# Minibinder design against a putative pterin-4-alpha-carbinolamine dehydratase

The target was a putative pterin-4-alpha-carbinolamine dehydratase from a Nitrososphaerota archaeon.

Target sequence: MSVVKLLTKAKIESELKELDGWKLDRDFITKTFEFKTFMAGIRFVNDVAQIAEEEEHHPDIHIRYTTIRLSIQTHSEGGVTEWDIGLARRIENFLHQNPVTMR

Starting binder sequence: GVLLEREIELNGRRYRVRLTRSGGILTLTIVGENQRLTLEAPDNEDQRRMLADAVPFIFHAVREYAGDLSPEDRARLRAALRAAKERLRRPQ

In silico complex, binder last:
């Protein structure tokens, strides 16, 4: 078990400058993704689930038709840690490798 | 109001599958200890059919979250999601 600490707001905001579209919302980092079709969004959700399982860290996922909102925090700590930033970065890397998913 | 609610256990962890309708919006949630998946759509025939068609894909996403499931746990998850799918087909 690694020990992980809550990040300061300043640290979180600094990290988010490198993660386009991710914002701090209370104790979560969050980003909304838009898709051309409902099923494209569903495929993205399945890809995120696979990434989350590999990272052993999971986001909250909210699906509203073609709009997917991801919200990430470390629940045991009640806020944002490096694990949350890492997951967001991993998801963004996936999207850069698979740009058709966003369409 | 609550149209359907099922509580199931997968790999020793508790999950709740709930379908609600409020203000003309259908909401399907699958909530685990540290995981939440929420789908919202307007309550009309086309949107209900779209959500119902998505249920098999929701099953796969939840299975990824829950890890490897025994045949019994897979059956529990499938049954809960099938119930939600069938309830979505009814306009009331």
């Amino acid at each position: 078990m690694s020990v992980v600490k809550l990040l300061t707001k300043a640290k979180i905001e600094s990290e988010l400058k490198e993660l386009d579209g991710w914002k701090l919302d209370r104790d979560f980092i969050t980003k909304t993704f838009e898709f051309k079709t409902f099923m494209a969004g569903i495929r993205f959700v399945n890809d995120v689930a696979q990434i989350a399982e590999e990272e052993e860290h999971h986001p909250d996922i909210h699906i509203r038709y073609t709009t997917i909102r991801l919200s990430i925090q470390t629940h045991s700590e009640g806020g944002v840690t490096e694990w949350d930033i890492g997951l967001a970065r991993r998801i963004e890397n996936f999207l850069h490798q698979n740009p058709v998913t966003m369409r | 109001g609550v149209l359907l609610e099922r509580e199931i256990e997968l790999n020793g962890r508790r999950y709740r599958v709930r379908l609600t309708r409020s203000g003309g919006i259908l909401t399907l949630t699958i909530v685990g200890e540290n995981q939440r998946l929420t789908l919202e759509a307007p309550d009309n025939e086309d949107q209900r059919r779209m959500l119902a068609d998505a249920v098999p894909f929701i099953f796969h996403a939840v299975r990824e979250y829950a890890g490897d499931l025994s045949p019994e746990d897979r059956a529990r998850l499938r049954a809960a999601l099938r119930a939600a799918k069938e309830r979505l087909r009814r306009p009331q």

All structures and binding outcomes were computed, not measured.

## 1. T38S, E40T, F57I, G67R

T38S, E40T, F57I and G67R versus the starting design, in predicted binding: a large advantage to the start, which remained the incumbent. In the binder's fourth strand, T38 and E40 had paired with the backbone of target I61 and I63 and rested against target H62. Binder F57, in the first helix, had covered target M39 and I42, while loop residue G67 had no lasting contact. The variant could not be placed reliably. Shorter strand side chains may have given less support, but no replacement was isolated.

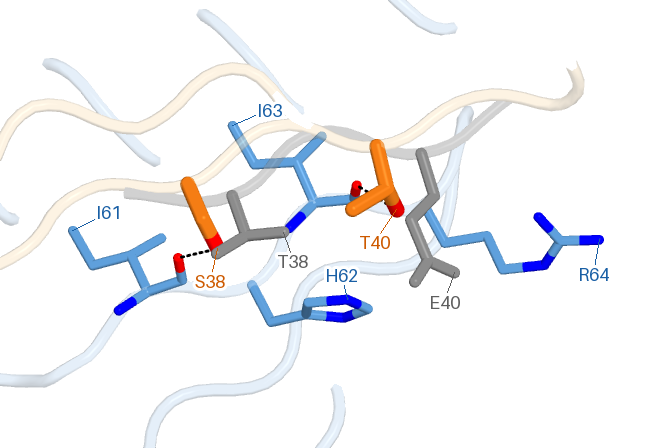
Binder T38S and E40T beside target I61, H62, I63 and R64, with old side chains gray, new ones orange and target residues blue. Here and below, any dashes link polar atoms that lie close in one sampled model; only those that persist from model to model count as bonds in the text.

## 2. R36Q, L37K

With R36Q and L37K, the direction of predicted binding was steeply downward from the incumbent. Binder R36 had lain against target D60 and paired with the backbone of target I61, while binder L37 grazed target V45, I61 and I63. No dependable binding arrangement emerged. Losing a positive charge near aspartate, or introducing one near nonpolar residues, could have been responsible.

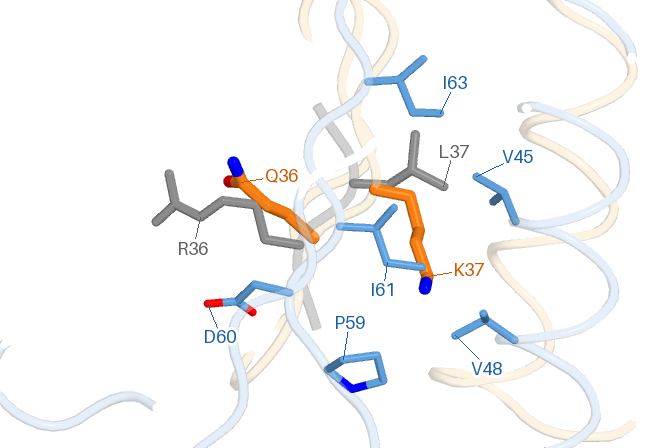
Binder R36Q and L37K, overlaid on the earlier pose, near target V45, D60, I61 and I63.

## 3. T38V, M50I, F57I, I58V

Relative to the incumbent, T38V, M50I, F57I and I58V were predicted to be highly detrimental to binding. Binder T38 had touched target H62, and binder M50 and F57 had covered target F38, Y65, M39 and I42. Binder I58 had no consistent partner. The variant's position was uncertain; possibly the branched isoleucines fitted the helix or its nonpolar partners poorly.

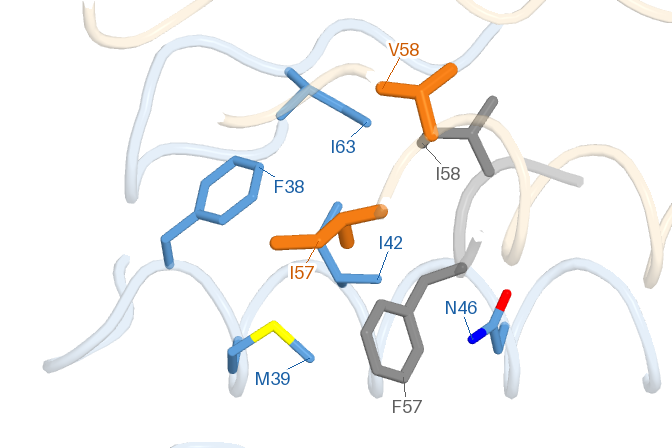
Binder F57I and I58V near target F38, M39 and I42.

## 4. L39K, E40H

Carrying L39K and E40H, the binder was expected to bind far worse than the incumbent. Binder L39 had leaned on target I63, and binder E40 had hydrogen-bonded to target H62. The new contacts could not be trusted, though a charged lysine was plausibly a poor neighbour for isoleucine.

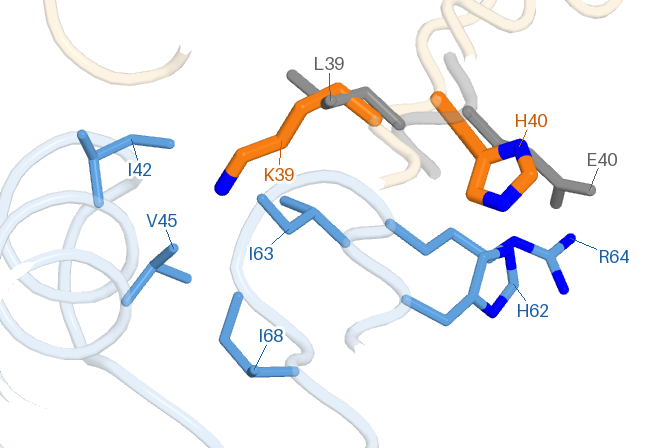
Binder L39K and E40H, overlaid on the earlier pose, near target H62, I63 and R64.

## 5. V31S, F57A

Predicted binding strength for the V31S, F57A variant seemed level with the incumbent, which was retained. Binder position 31, in the third strand, stayed out of the interface. Binder A57 kept the contact with target I42 but lost target M39, suggesting that the aromatic ring was dispensable.

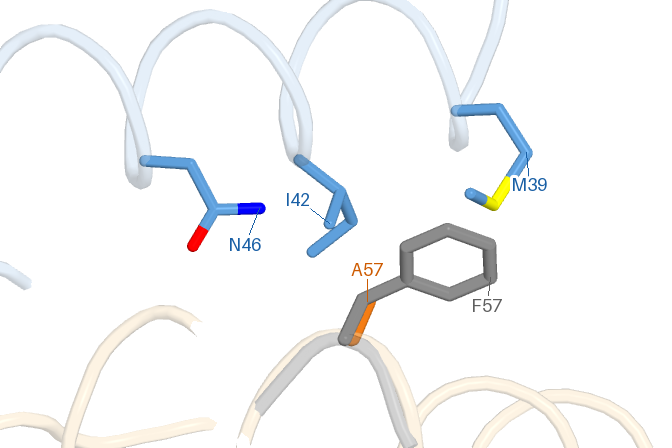
Binder F57A near target M39, I42 and N46.

## 6. L39E, E40R

L39E and E40R versus the incumbent, in computed binding: a large advantage to the incumbent. The variant found no convincing placement. A charge again replaced the leucine beside target I63, and arginine replaced the hydrogen-bond partner of target H62. Repulsion from nearby target R64 may have added to the cost.

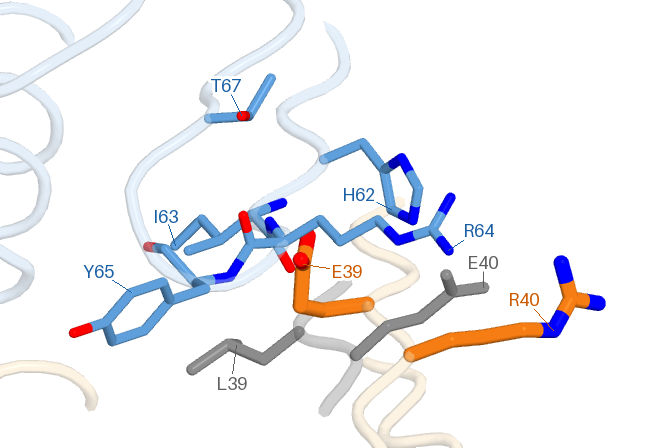
Binder L39E and E40R, overlaid on the earlier pose, near target H62, I63 and R64.

## 7. A61I, E64T

With A61I and E64T, the direction of predicted binding was upward, and this variant became the incumbent. In the first helix, binder A61 had made a backbone hydrogen bond with target N46; the isoleucine instead settled against target V45. Binder T64 preserved the contact with target A49, and binder L37 now pressed on target I61. Fuller nonpolar packing was a plausible cause, although the replacements were not separated.

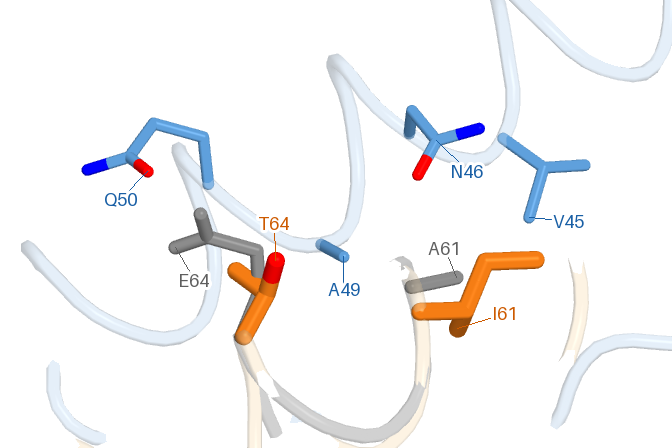
Binder A61I and E64T near target V45, N46, A49 and Q50.

## 8. L39N, E40S

Relative to the incumbent, L39N and E40S were predicted to be strongly detrimental to binding. No reliable complex remained to show the former contacts with target I63 and H62. Even uncharged polar residues apparently could not stand in for the leucine and glutamate pair.

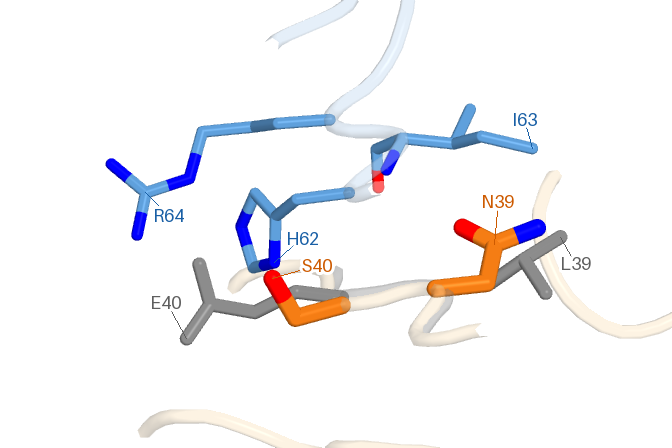
Binder L39N and E40S near target H62, I63 and R64.

## 9. A41S

Carrying A41S, the binder was expected to bind like the incumbent. Neither alanine nor serine at this fourth-strand position held a contact with the target, and alanine was kept.

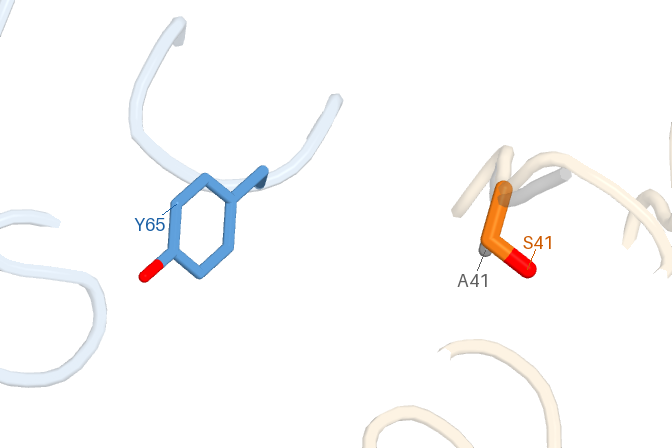
Binder A41S near target Y65.

## 10. Y65M

Predicted binding strength for the Y65M variant seemed higher than for the incumbent, and the replacement was carried forward. Binder Y65, in the first helix, had rested on target A49 and H58. Methionine kept both partners and also reached target I61. Its flexible, nonpolar chain probably fitted between the target's helix and strand better than the rigid ring.

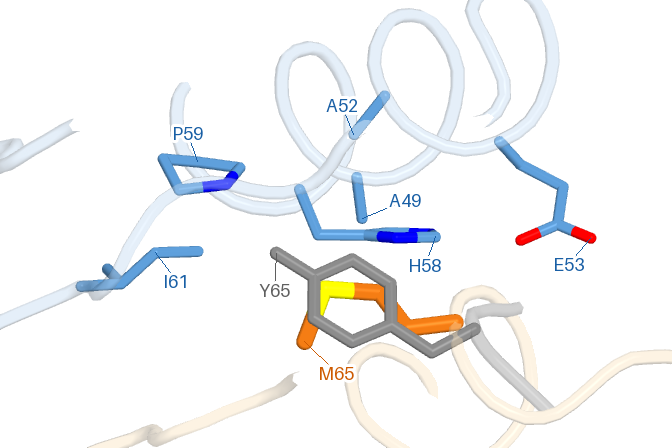
Binder Y65M near target A49, H58, P59 and I61.

## 11. R36V

R36V versus the incumbent, in modelled binding: advantage to the incumbent. Valine still touched target D60 and paired with target I61, and it added a backbone hydrogen bond with D60. The contacts therefore did not explain the decline, though lost charge attraction to the aspartate was one possibility.

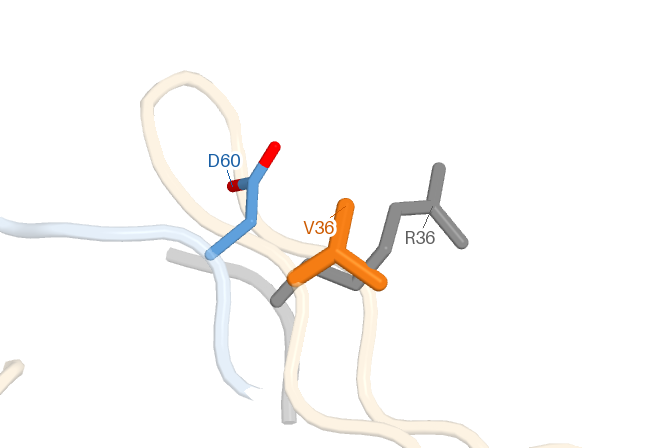
Binder R36V beside target D60.

## 12. Q35W, R36T, H60N, R76E

With Q35W, R36T, H60N and R76E, predicted binding moved sharply upward, and all four entered the incumbent. Binder loop residue Q35 had only brushed target H58, whereas tryptophan's broad ring lay against it. Binder T36 kept the pairing with target I61 and traded packing against target D60 for a backbone hydrogen bond.

Binder N60 turned a marginal contact with target N46 into a hydrogen bond, an interaction well suited to two amides. Binder N34 also gained a backbone hydrogen bond with target H75, while position 76 in the binder's second helix stayed uninvolved. The added packing and hydrogen bonds may all have helped, but their shares were unknown.

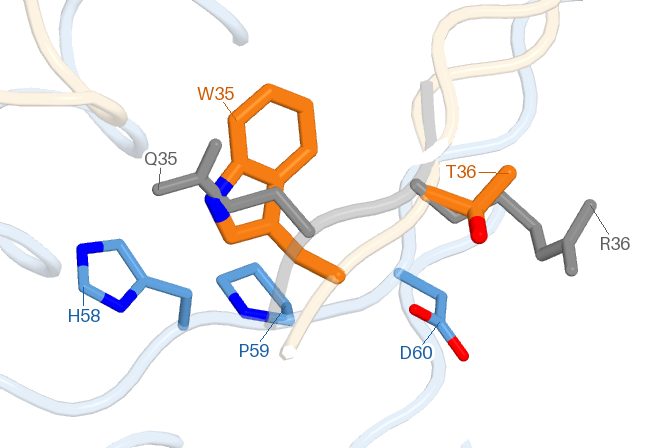
Binder Q35W and R36T near target H58, P59 and D60.

## 13. E86D

Relative to the incumbent, E86D was predicted to be neutral for binding, and it was not adopted. It shortened an acidic side chain in the second helix that engaged the target in neither form.

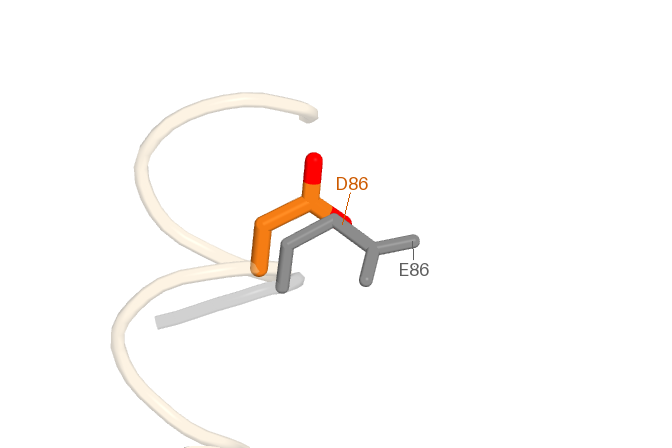
Binder E86D, with no target residue close enough to draw.

## 14. W35A, T36V, E40N, Q47H

Carrying W35A, T36V, E40N and Q47H, the binder was expected to bind far worse than the incumbent. Binder A35 merely skimmed target H58 and its surroundings. Binder N40 kept its backbone pairing but left target H62, hydrogen-bonding to target R64 instead. Binder V36 and H47 gained packing against target D60 and Y65, respectively. Those gains were apparently outweighed, perhaps by the losses at the two target histidines.

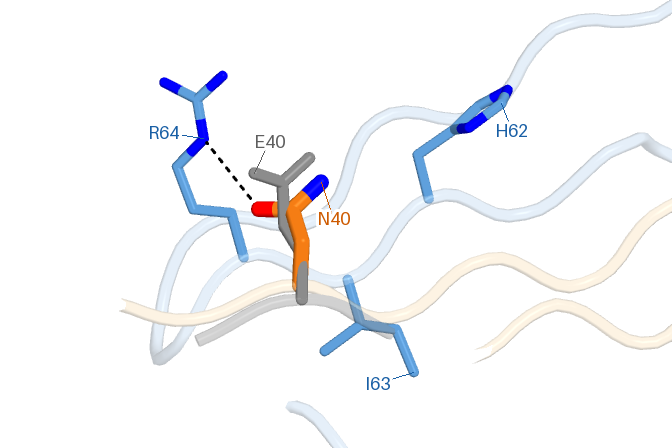
Binder E40N near target H62, I63 and R64.

## 15. F57D

Computed binding strength for the F57D variant seemed level with the incumbent, so F57 stayed. Like alanine earlier, aspartate touched target I42 and gave up target M39. Tolerance of even a charge suggested that this position lay at a forgiving edge of the interface.

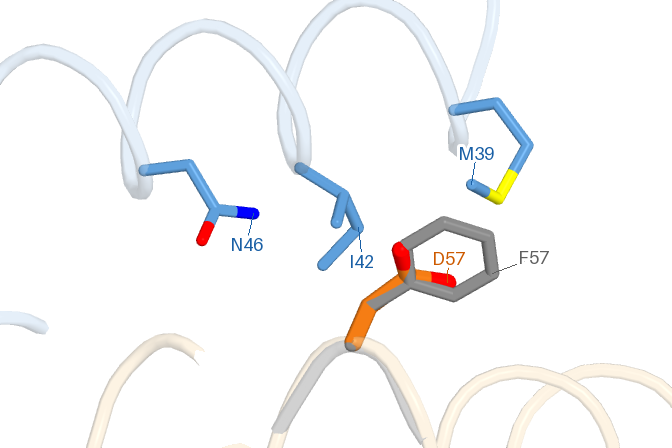
Binder F57D near target M39, I42 and N46.

## 16. L39I, E40V, F57M, I61L

L39I, E40V, F57M and I61L versus the incumbent, in predicted binding: advantage to the incumbent. Binder I39 and L61 kept their predecessors' partners, and binder M57 added target R43. Binder V40 retained its backbone pairing but lost the hydrogen bond to target H62 and the packing against target H62 and R64. Binder M65 also slipped off target I61. Either set of losses could have contributed.

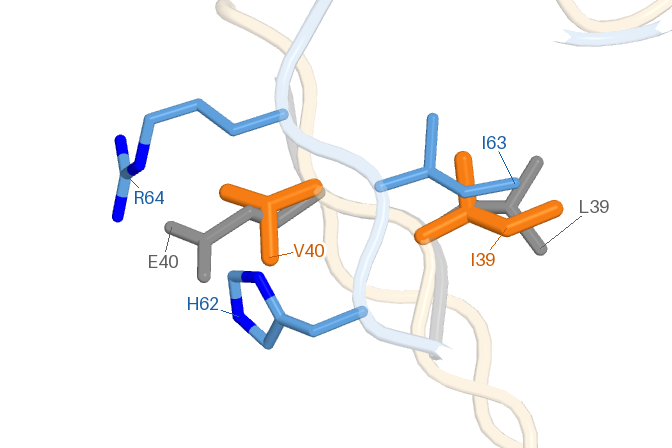
Binder L39I and E40V near target H62, I63 and R64.

## 17. V31T, A41G

With V31T and A41G, predicted binding moved in neither direction, and the incumbent stood. Neither position held a target contact before or after. Binder I61 stopped touching target N46, at no evident cost.

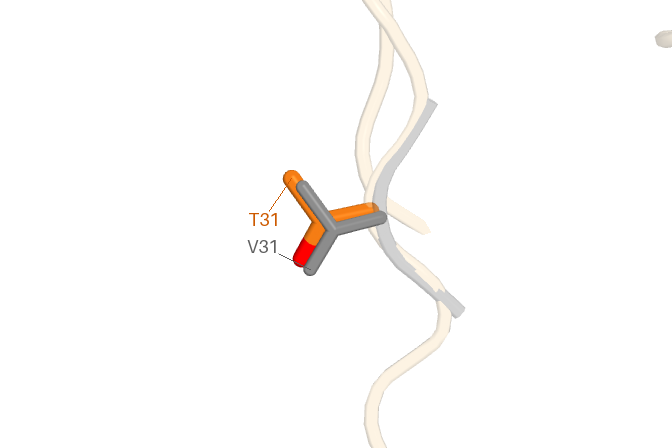
Binder V31T, with no target residue close enough to draw.

## 18. T36N, E40H, N60D, T64D

Relative to the incumbent, T36N, E40H, N60D and T64D were predicted to be detrimental to binding. Binder H40 kept target I63 and R64 but lost target H62. Binder D60 no longer hydrogen-bonded to target N46, and binder D64 lost target Q50. New packing of binder N36 against target D60, and of binder M65 against target P59, apparently did not compensate.

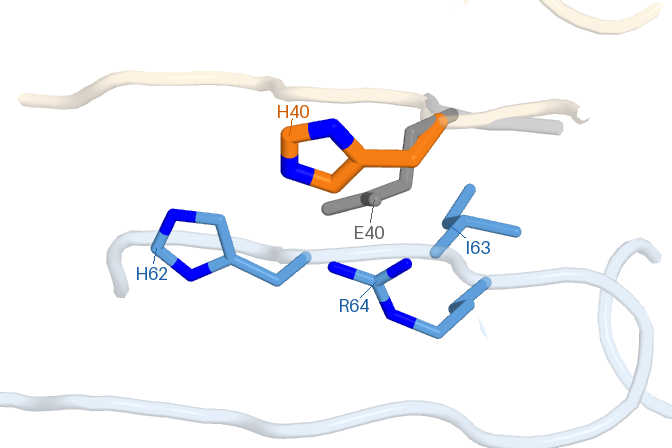
Binder E40H near target H62, I63 and R64.

## Final design

The best design was variant 12, carrying Q35W, R36T, H60N, A61I, E64T, Y65M and R76E. It was predicted to bind far better than the start, and its interface was modelled with confidence.

Final binder sequence: GVLLEREIELNGRRYRVRLTRSGGILTLTIVGENWTLTLEAPDNEDQRRMLADAVPFIFNIVRTMAGDLSPEDRAELRAALRAAKERLRRPQ

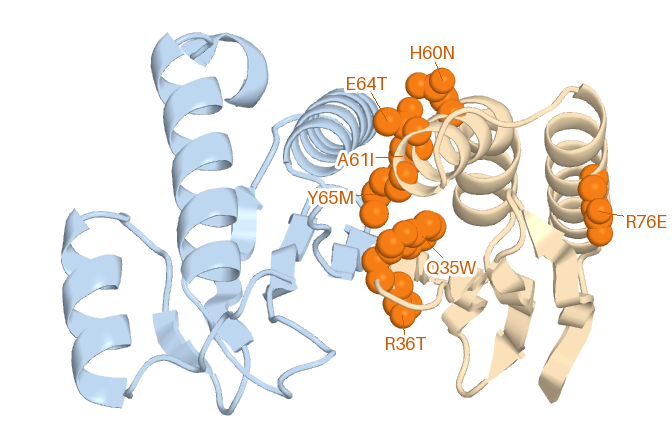
The final complex, with the target pale blue, the binder pale orange and side chains that differ from the start as orange spheres.

## What this target wants from a binder

The predictions favored a binder strand, positions 36 to 40, paired with the backbone of target I61 and I63. Nonpolar binder L37 and L39 covered those isoleucines, while binder T38 and E40 met target H62, the glutamate through a hydrogen bond. Every variant that replaced E40, or made position 37 or 39 polar, fared worse, although none of these changes was tested alone. Valine at binder position 36 was unfavorable by itself; threonine was accepted as part of a group.

Along the binder's first helix, the predictions favored nonpolar side chains: M65 reaching target A49, H58 and I61, the only gain isolated to one replacement, and binder I61 against target V45. Binder M50 and A54 covered target F38, and binder T64 met target A49 and Q50. The favored design also offered an aromatic W35 to target H58 and a neutral amide, N60, to target N46.

Binder position 57 tolerated alanine and aspartate, and positions 31, 41 and 86 were indifferent to the replacements tried. The changes to avoid, according to the predictions, were polar or charged residues on the strand's nonpolar face and replacements that surrendered contact with target H58 or H62.